# Design review: an antibody Fv against a Fictibacillus HPr domain-containing protein

Target, HPr domain-containing protein from Fictibacillus: MKNISSRSYSANGKITAAKAMSILKTAHKYKNKVFISREGMTLPAQQLASLVSFFLTLKEGESFLVIAEGRDADAFLDHLHHQFQ

Starting Fv, with heavy (HC) and light (LC) chains each numbered sequentially: VH: QVQLVQSGGGVVQPRRSLRLSCAASGFAFSSYIMHWVRQAPGKGLEWVAVIWIGDGNTYYADSVKGRFTVSRDNSKNTLYLQMNSLRAEDTSVYYCARQRIGPGEGYRVAIWLETWGQGTLVTVSS VL: QPVLTQPPSASGSPGQRVTISCSGSSSFIGRTFINWYQQLPGTAPKLLIYSNNKRPSGVPDRFSGSKSGTSASLAISGLQSEDEAVYYCAASDDRNNHVIVFGGGTKLTVL

Computed backbone of the complex, before any changes:
């Protein structure tokens, strides 16, 4: 059985390439499948260019989800959350 | 407009195979998780299978595991259900459906089937 | 395997309020999100309520959902003849691979 877990974020200020890199680096550290989602549309968090493109289209204050599937999903989300603070 | 149009149903003998199709339009198909749900005549809804985006991870109800395979072709915007070793109890209307995901409390997610195809009847009869 | 139980039928007269229950173990209800689907005769199911109590665009506010520790409910106020349908609750289990559990359905008759 695998967990699906998520954390919601708001786009406040510009989401930078550094935040997209942080998602990728943290995803490589854990054996999880990682996705990002807005308004039901979901993309794999696998390539920097697609993540940056996703974030560049977000409006100020728009919500998005970081979604993790796997045994370590909660740990991945905790690690990422500390990096974003 | 978001649309799911189904095809591929029919009457088939037991232990034979059939492939259902679900053609998507009006949305970025490759970015949506898709489900199959079935309904035996006069009965309730039964979840059958899900296929994820990206690498296309699949999960199945125990009643169909090992016999059915869900797949997708993102270049054709089409979802498939390959049904092998068909049994009389597989007789149903089969629906494809597009999943949405939203936030839950804490690390939870909420999942719902927002858009449904029109349904395709499969009858397994000797 | 978790089971969601609904009454097989319900009825009401035009203008009245009807509730349809959806029961399961309190631990299962507590860890899942409940959706409701309306199925008009001869048609595909349609999403009516998601995430326990939210309405998609186009669903009138006379449809409402709620969840407690032992059950969930769909309430229909101002009952109309076009509400005659089968109503399914469904639970999503985010900790179990997006498995969806459907209730048995409740056939609503408008008198």

All structures and binding outcomes here are predictions, with no measurements behind them.

## The target's N-terminal strand and the patch around T42

Step 1, HC S31→Y/HC Y107→G/LC R95→K, is predicted to be deleterious. The variant cannot be placed reliably, so its contacts are unknown. Glycine removes a side chain that lies against target S5, R7, D74 and L77, though the loss cannot be assigned to one change. The starting design remains the template.

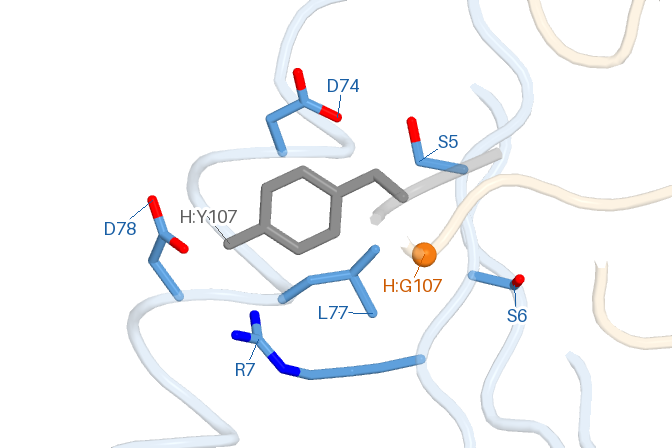
HC Y107→G overlaid on the template's pose, with the old side chain gray, the new residue orange and target S5, R7, D74 and L77 blue. Each close-up shows one of several predicted models, with close polar atoms joined by dashes; the discussion ignores those that don't recur across predictions.

In step 2, HC S31→Q/HC D55→G/LC N97→V is also predicted to be deleterious. HC S31 rests on target M41 and pairs backbones with T42, while the other two residues only graze the target. With the new pose uncertain, these contacts offer no explanation.

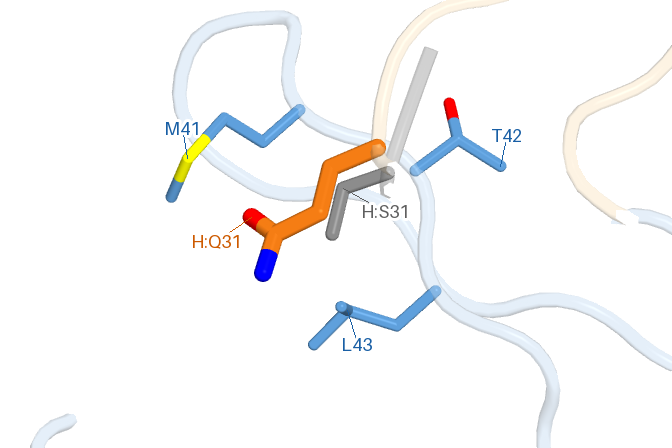
HC S31→Q beside target M41, T42 and L43.

Step 3 tries HC I53→S/LC D94→E/LC H98→F, which is predicted to be strongly deleterious. HC I53 nestles among target F35, T42, L43 and P44. No dependable pose emerges, but a small, polar serine would plausibly leave this largely nonpolar patch uncovered.

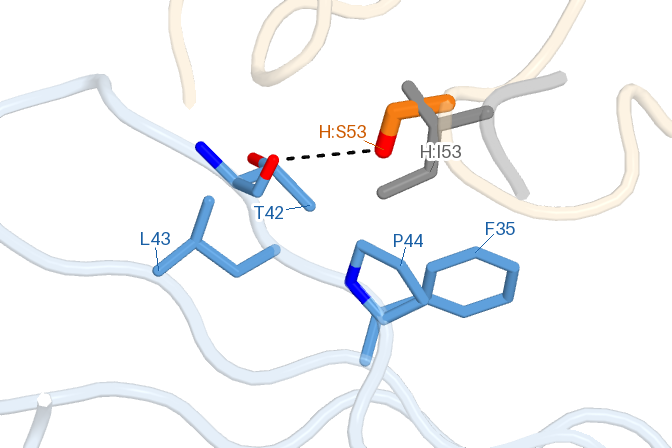
HC I53→S with target F35, T42, L43 and P44.

For step 4, HC I53→S/HC I101→T/LC N97→W, the predicted effect is deleterious. Two isoleucines give way to polar residues, including HC I101, which lies on target I67. Lost hydrophobic contact is a reasonable inference, although the binding geometry is unresolved.

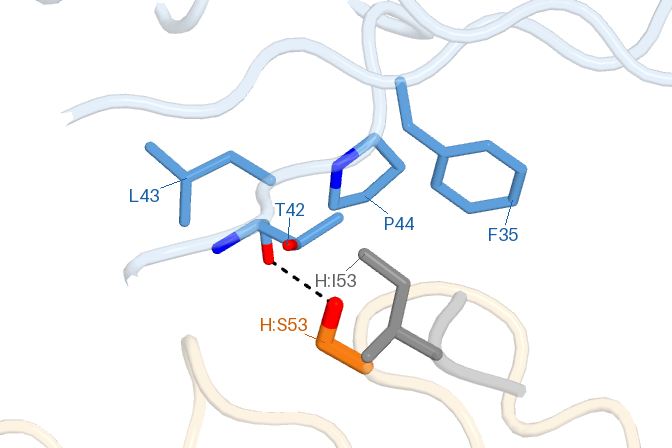
HC I53→S facing target F35 and T42 through P44.

## Around HC CDR3 and LC CDR3

HC P103→E/HC Y107→N/LC N96→S, step 5, is predicted to be strongly deleterious. In the template, HC P103 touches target L65, HC Y107 covers target R7 and its neighbours, and LC N96 meets target M1. The variant's placement is uncertain, but a charge beside leucine may be costly.

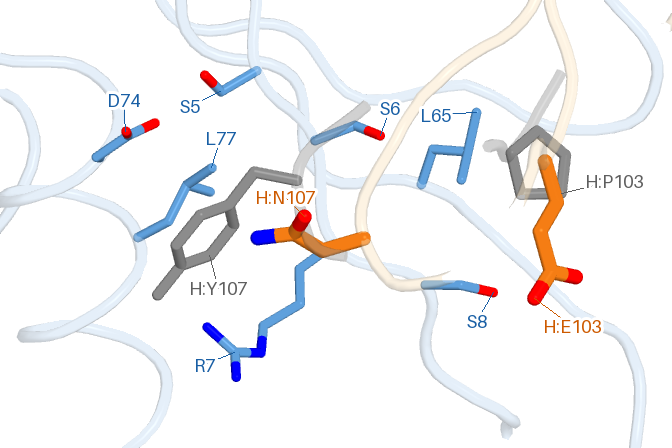
HC Y107→N/HC P103→E overlaid on the template's pose, near target R7, L65, D74 and L77.

Step 6, HC R100→W/LC I34→V/LC R95→K, is predicted to be beneficial. HC W100 gives up arginine's hydrogen bond to the target E39 backbone and lies against E39 and G40, where an exposed glycine may suit a flat ring. LC K95 loses a hydrogen bond to target S5 and a salt bridge to D74, merely brushing K2. LC position 34 makes no lasting contact either way. No change is isolated, and all three enter the template.

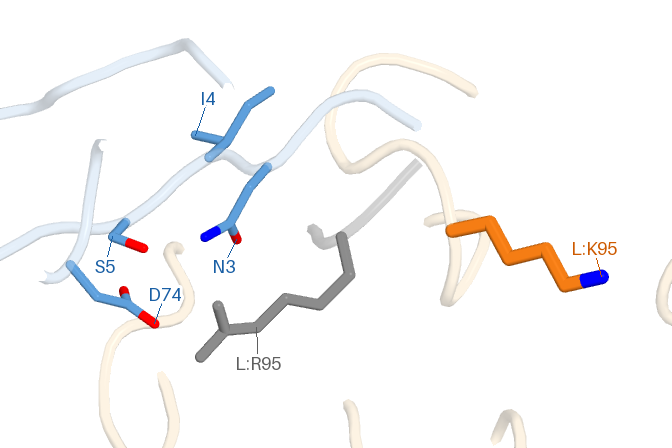
LC R95→K with target N3, I4, S5 and D74.

In step 7, HC S31→N/HC G102→F/HC V109→L is predicted to be deleterious. HC N31 keeps serine's contacts, and HC F102 only skims target L65 despite its bulk. HC L109 leaves target I4 for S6 and I67, while HC R108 loses its backbone hydrogen bond to target S6. The larger residues may unsettle the loop.

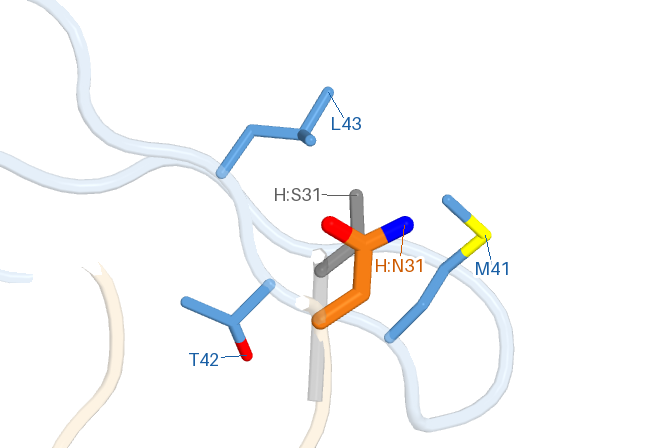
HC S31→N beside target M41, T42 and L43.

Step 8 brings HC S31→Q/HC G54→W/HC Y107→N and is predicted to be deleterious. HC Q31 reaches target L43, and HC W54 covers target F35 and P44, but HC I53 loses target P44, perhaps through crowding. HC N107 makes only a backbone hydrogen bond, now to target S8, and HC V109 parts from target I4.

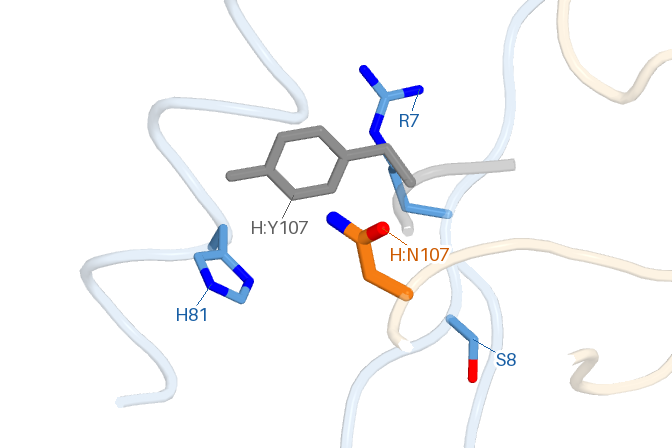
HC Y107→N near target R7, S8 and H81, with the template overlaid on the new pose.

HC A28→F/HC W100→Y/HC R108→Y, in step 9, is predicted to be deleterious. HC F28 settles on target M41, and HC Y100 restores the hydrogen bond to the target E39 backbone. Losses elsewhere may outweigh these gains: HC Y108 lacks the backbone bond to target S6, and HC Y107 slips from target S6 to S8, dropping its R7 hydrogen bond and D74 contact.

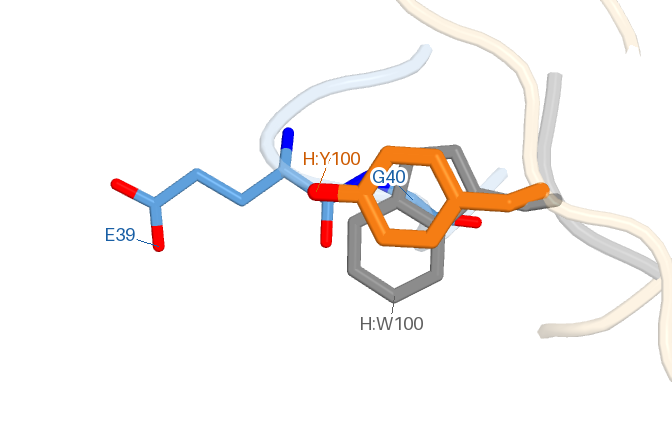
HC W100→Y against target E39 and G40.

## The sheet face: target I4, F35, L65 and I67

Step 10, HC W52→F/HC I53→L/LC H98→R, is predicted to be strongly deleterious. HC F52 keeps target I4 but loses F35, HC L53 no longer reaches target L43 or P44, and LC R98 abandons histidine's contact with target I4. Nonpolar coverage thins at all three sites, and the leucine suggests that shape matters alongside hydrophobicity.

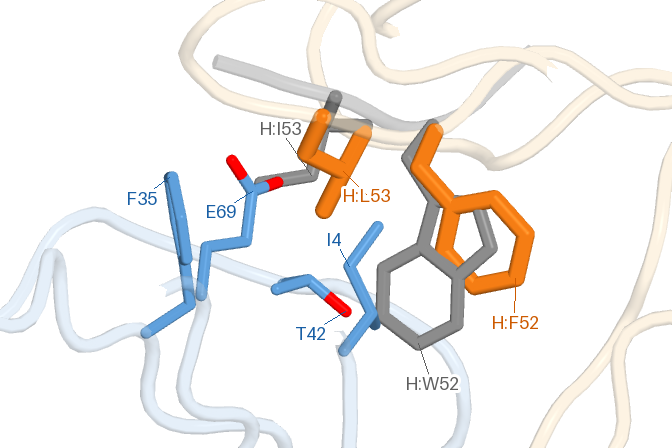
HC I53→L/HC W52→F with target I4, F35, T42 and E69, the template overlaid on the new pose.

For step 11, HC I53→F/HC Y107→F/HC R108→T, the predicted effect is again strongly deleterious. There is no trustworthy model of the complex. A rigid ring may fit poorly where HC I53 meets target F35 and P44, and HC F107 lacks the hydroxyl for tyrosine's hydrogen bonds to target R7 and D78.

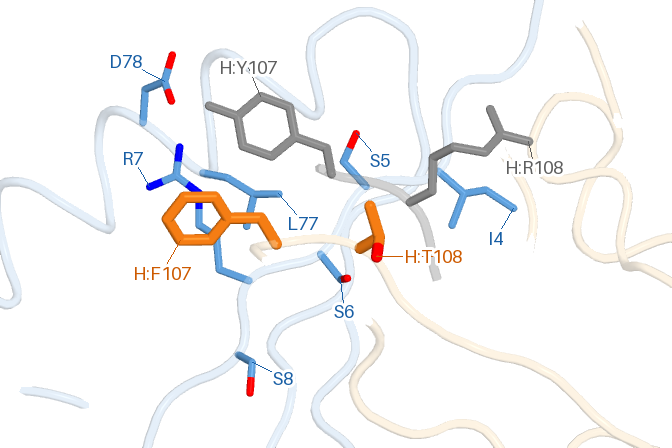
HC Y107→F/HC R108→T overlaid on the template's pose, near target S6, R7, L77 and D78.

Step 12 tests HC S31→E/HC I101→E/HC P103→K, which is predicted to be strongly deleterious. The original residues touch target M41, I67 and L65, respectively. The new arrangement is uncertain, but burying charges against these nonpolar side chains would probably cost hydration with little in return.

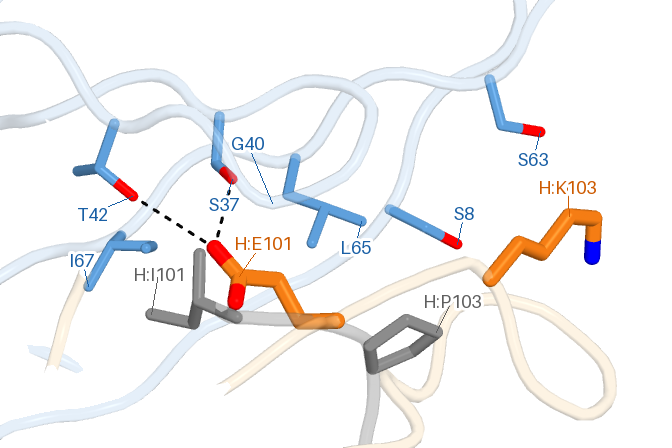
HC I101→E/HC P103→K with target S37, S63, L65 and I67.

HC Y32→L/HC P103→M/HC V109→N, step 13, is likewise predicted to be strongly deleterious. It removes a ring from target G40 and M41, a proline from target L65 and a valine from target I4. Poorer packing and a looser loop are possible causes, with no reliable pose to confirm them.

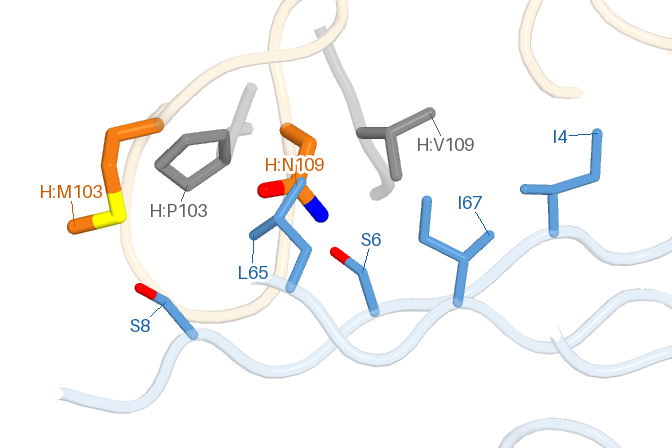
HC V109→N/HC P103→M overlaid on the template's pose, near target I4, L65 and I67.

In step 14, HC W52→R/HC I53→A/LC N97→L is predicted to be strongly deleterious. Both original HC residues cover target F35, which a charged arginine and a short alanine seem ill suited to do. In this template LC N97 also hydrogen-bonds to the target I4 backbone, which leucine's side chain cannot. The variant's own contacts remain undetermined.

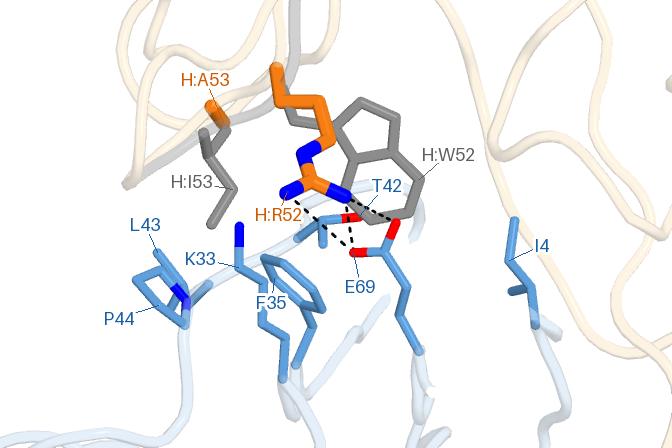
HC W52→R/HC I53→A with target I4, F35, T42 and P44.

## Across the sheet and its edges

Step 15, HC S31→Y/HC Y107→G/LC N97→E, is predicted to be beneficial. HC Y31 adds target L43 to the M41 and T42 contacts. HC G107 sheds tyrosine's side-chain contacts but keeps the backbone bond to target S6, and LC E97 stays against target I4 without asparagine's hydrogen bond. All three join the template. Both HC changes also appear in step 1, so the different outcome seems to depend on HC W100, LC V34 or LC E97.

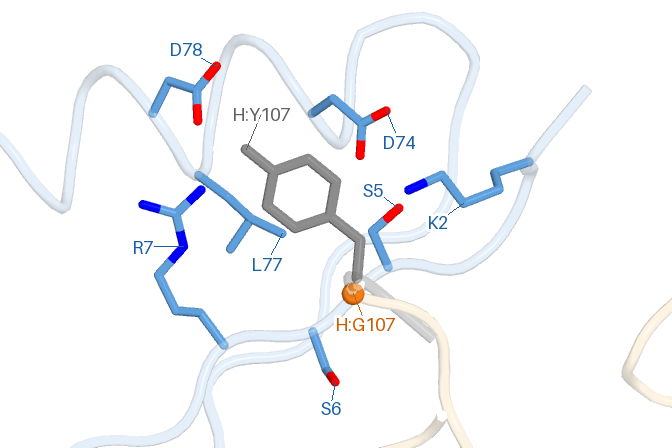
HC Y107→G with target S5, S6, R7, D74, L77 and D78.

HC W52→F/HC I101→P/LC V99→I, in step 16, is predicted to be beneficial and is carried forward. The pose shifts: HC F52 touches target I4, F35 and E69, where this template's tryptophan meets only F35. HC P101 trades target I67 for G40 and L65, and LC position 99 still has no persistent contact. HC D55 and HC N57 gain hydrogen bonds to target K33 and E69, respectively, perhaps offsetting lost HC backbone bonds to target S6. Unlike in step 10, HC F52 has HC I53 beside it, which may matter.

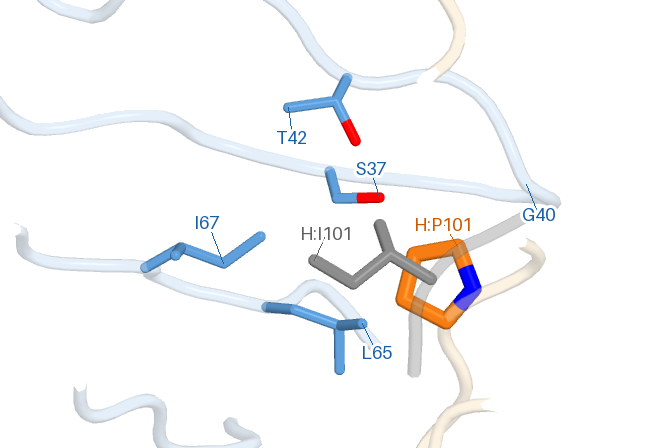
HC I101→P among target S37, G40, T42, L65 and I67.

Step 17, HC Y31→S/HC I53→S/HC G107→Y, is predicted to be strongly deleterious. HC S31 loses target L43, while HC Y107 regains target R7. HC S53 hydrogen-bonds to the target T42 backbone but gives up all of isoleucine's packing, and nearby HC contacts with target K33 and E69 thin out. The polar bond appears a poor substitute for hydrophobic cover.

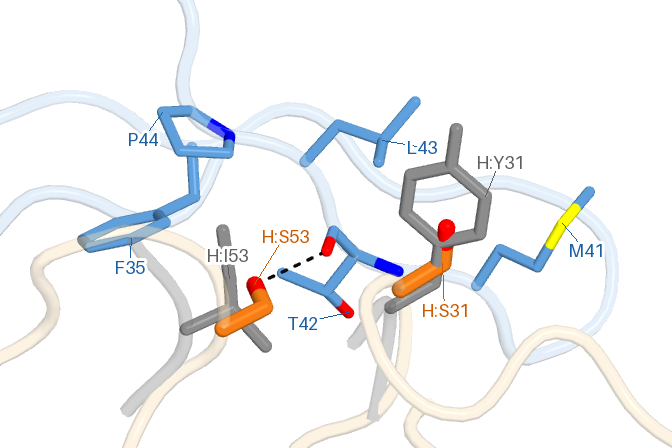
HC Y31→S/HC I53→S with target F35, M41, T42, L43 and P44.

## The whole interface

The best design is the step 16 template, predicted to bind far better than the start: VH: QVQLVQSGGGVVQPRRSLRLSCAASGFAFSYYIMHWVRQAPGKGLEWVAVIFIGDGNTYYADSVKGRFTVSRDNSKNTLYLQMNSLRAEDTSVYYCARQWPGPGEGGRVAIWLETWGQGTLVTVSS VL: QPVLTQPPSASGSPGQRVTISCSGSSSFIGRTFVNWYQQLPGTAPKLLIYSNNKRPSGVPDRFSGSKSGTSASLAISGLQSEDEAVYYCAASDDKNEHIIVFGGGTKLTVL

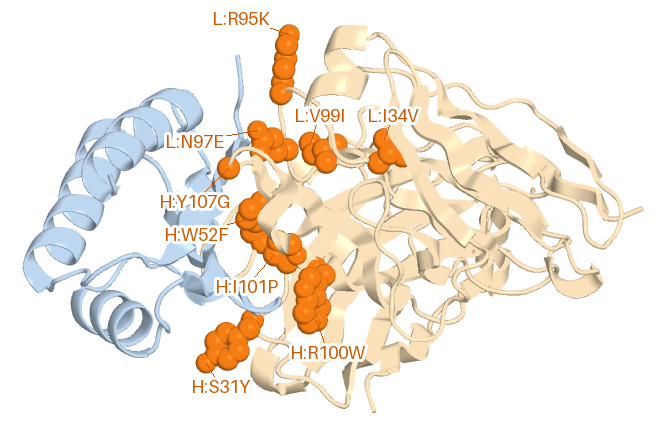
The final complex, with the target pale blue, the binder pale orange and side chains that differ from the start as orange spheres.

The predictions favor nonpolar cover across the target's sheet, with backbone hydrogen bonds at its edges. Because changes always come in groups, each positional preference is an inference. The clearest is isoleucine at HC 53, on target F35, T42, L43 and P44: every variant with serine, alanine, leucine or phenylalanine there fares worse.

Aromatic residues are favored at HC 52 over target I4 and F35, at HC 31 and 32 around target M41, and at HC 100, preferably tryptophan, on target E39 and G40. Compact nonpolar HC P101, HC P103 and HC V109 cover target L65.

Along the target's N-terminal strand, glycine suffices at HC 107 in the final context, pairing backbones with target S8. LC H98 covers target I4 and I67, while LC E97 forms a salt bridge with target K2 and hydrogen bonds with I4, S5 and S6, despite lying near the like-charged D74.

The predictions argue against charges at HC 52, 101 and 103, against replacing HC I53 or HC P103, and against added bulk that wins new contacts at the expense of existing ones.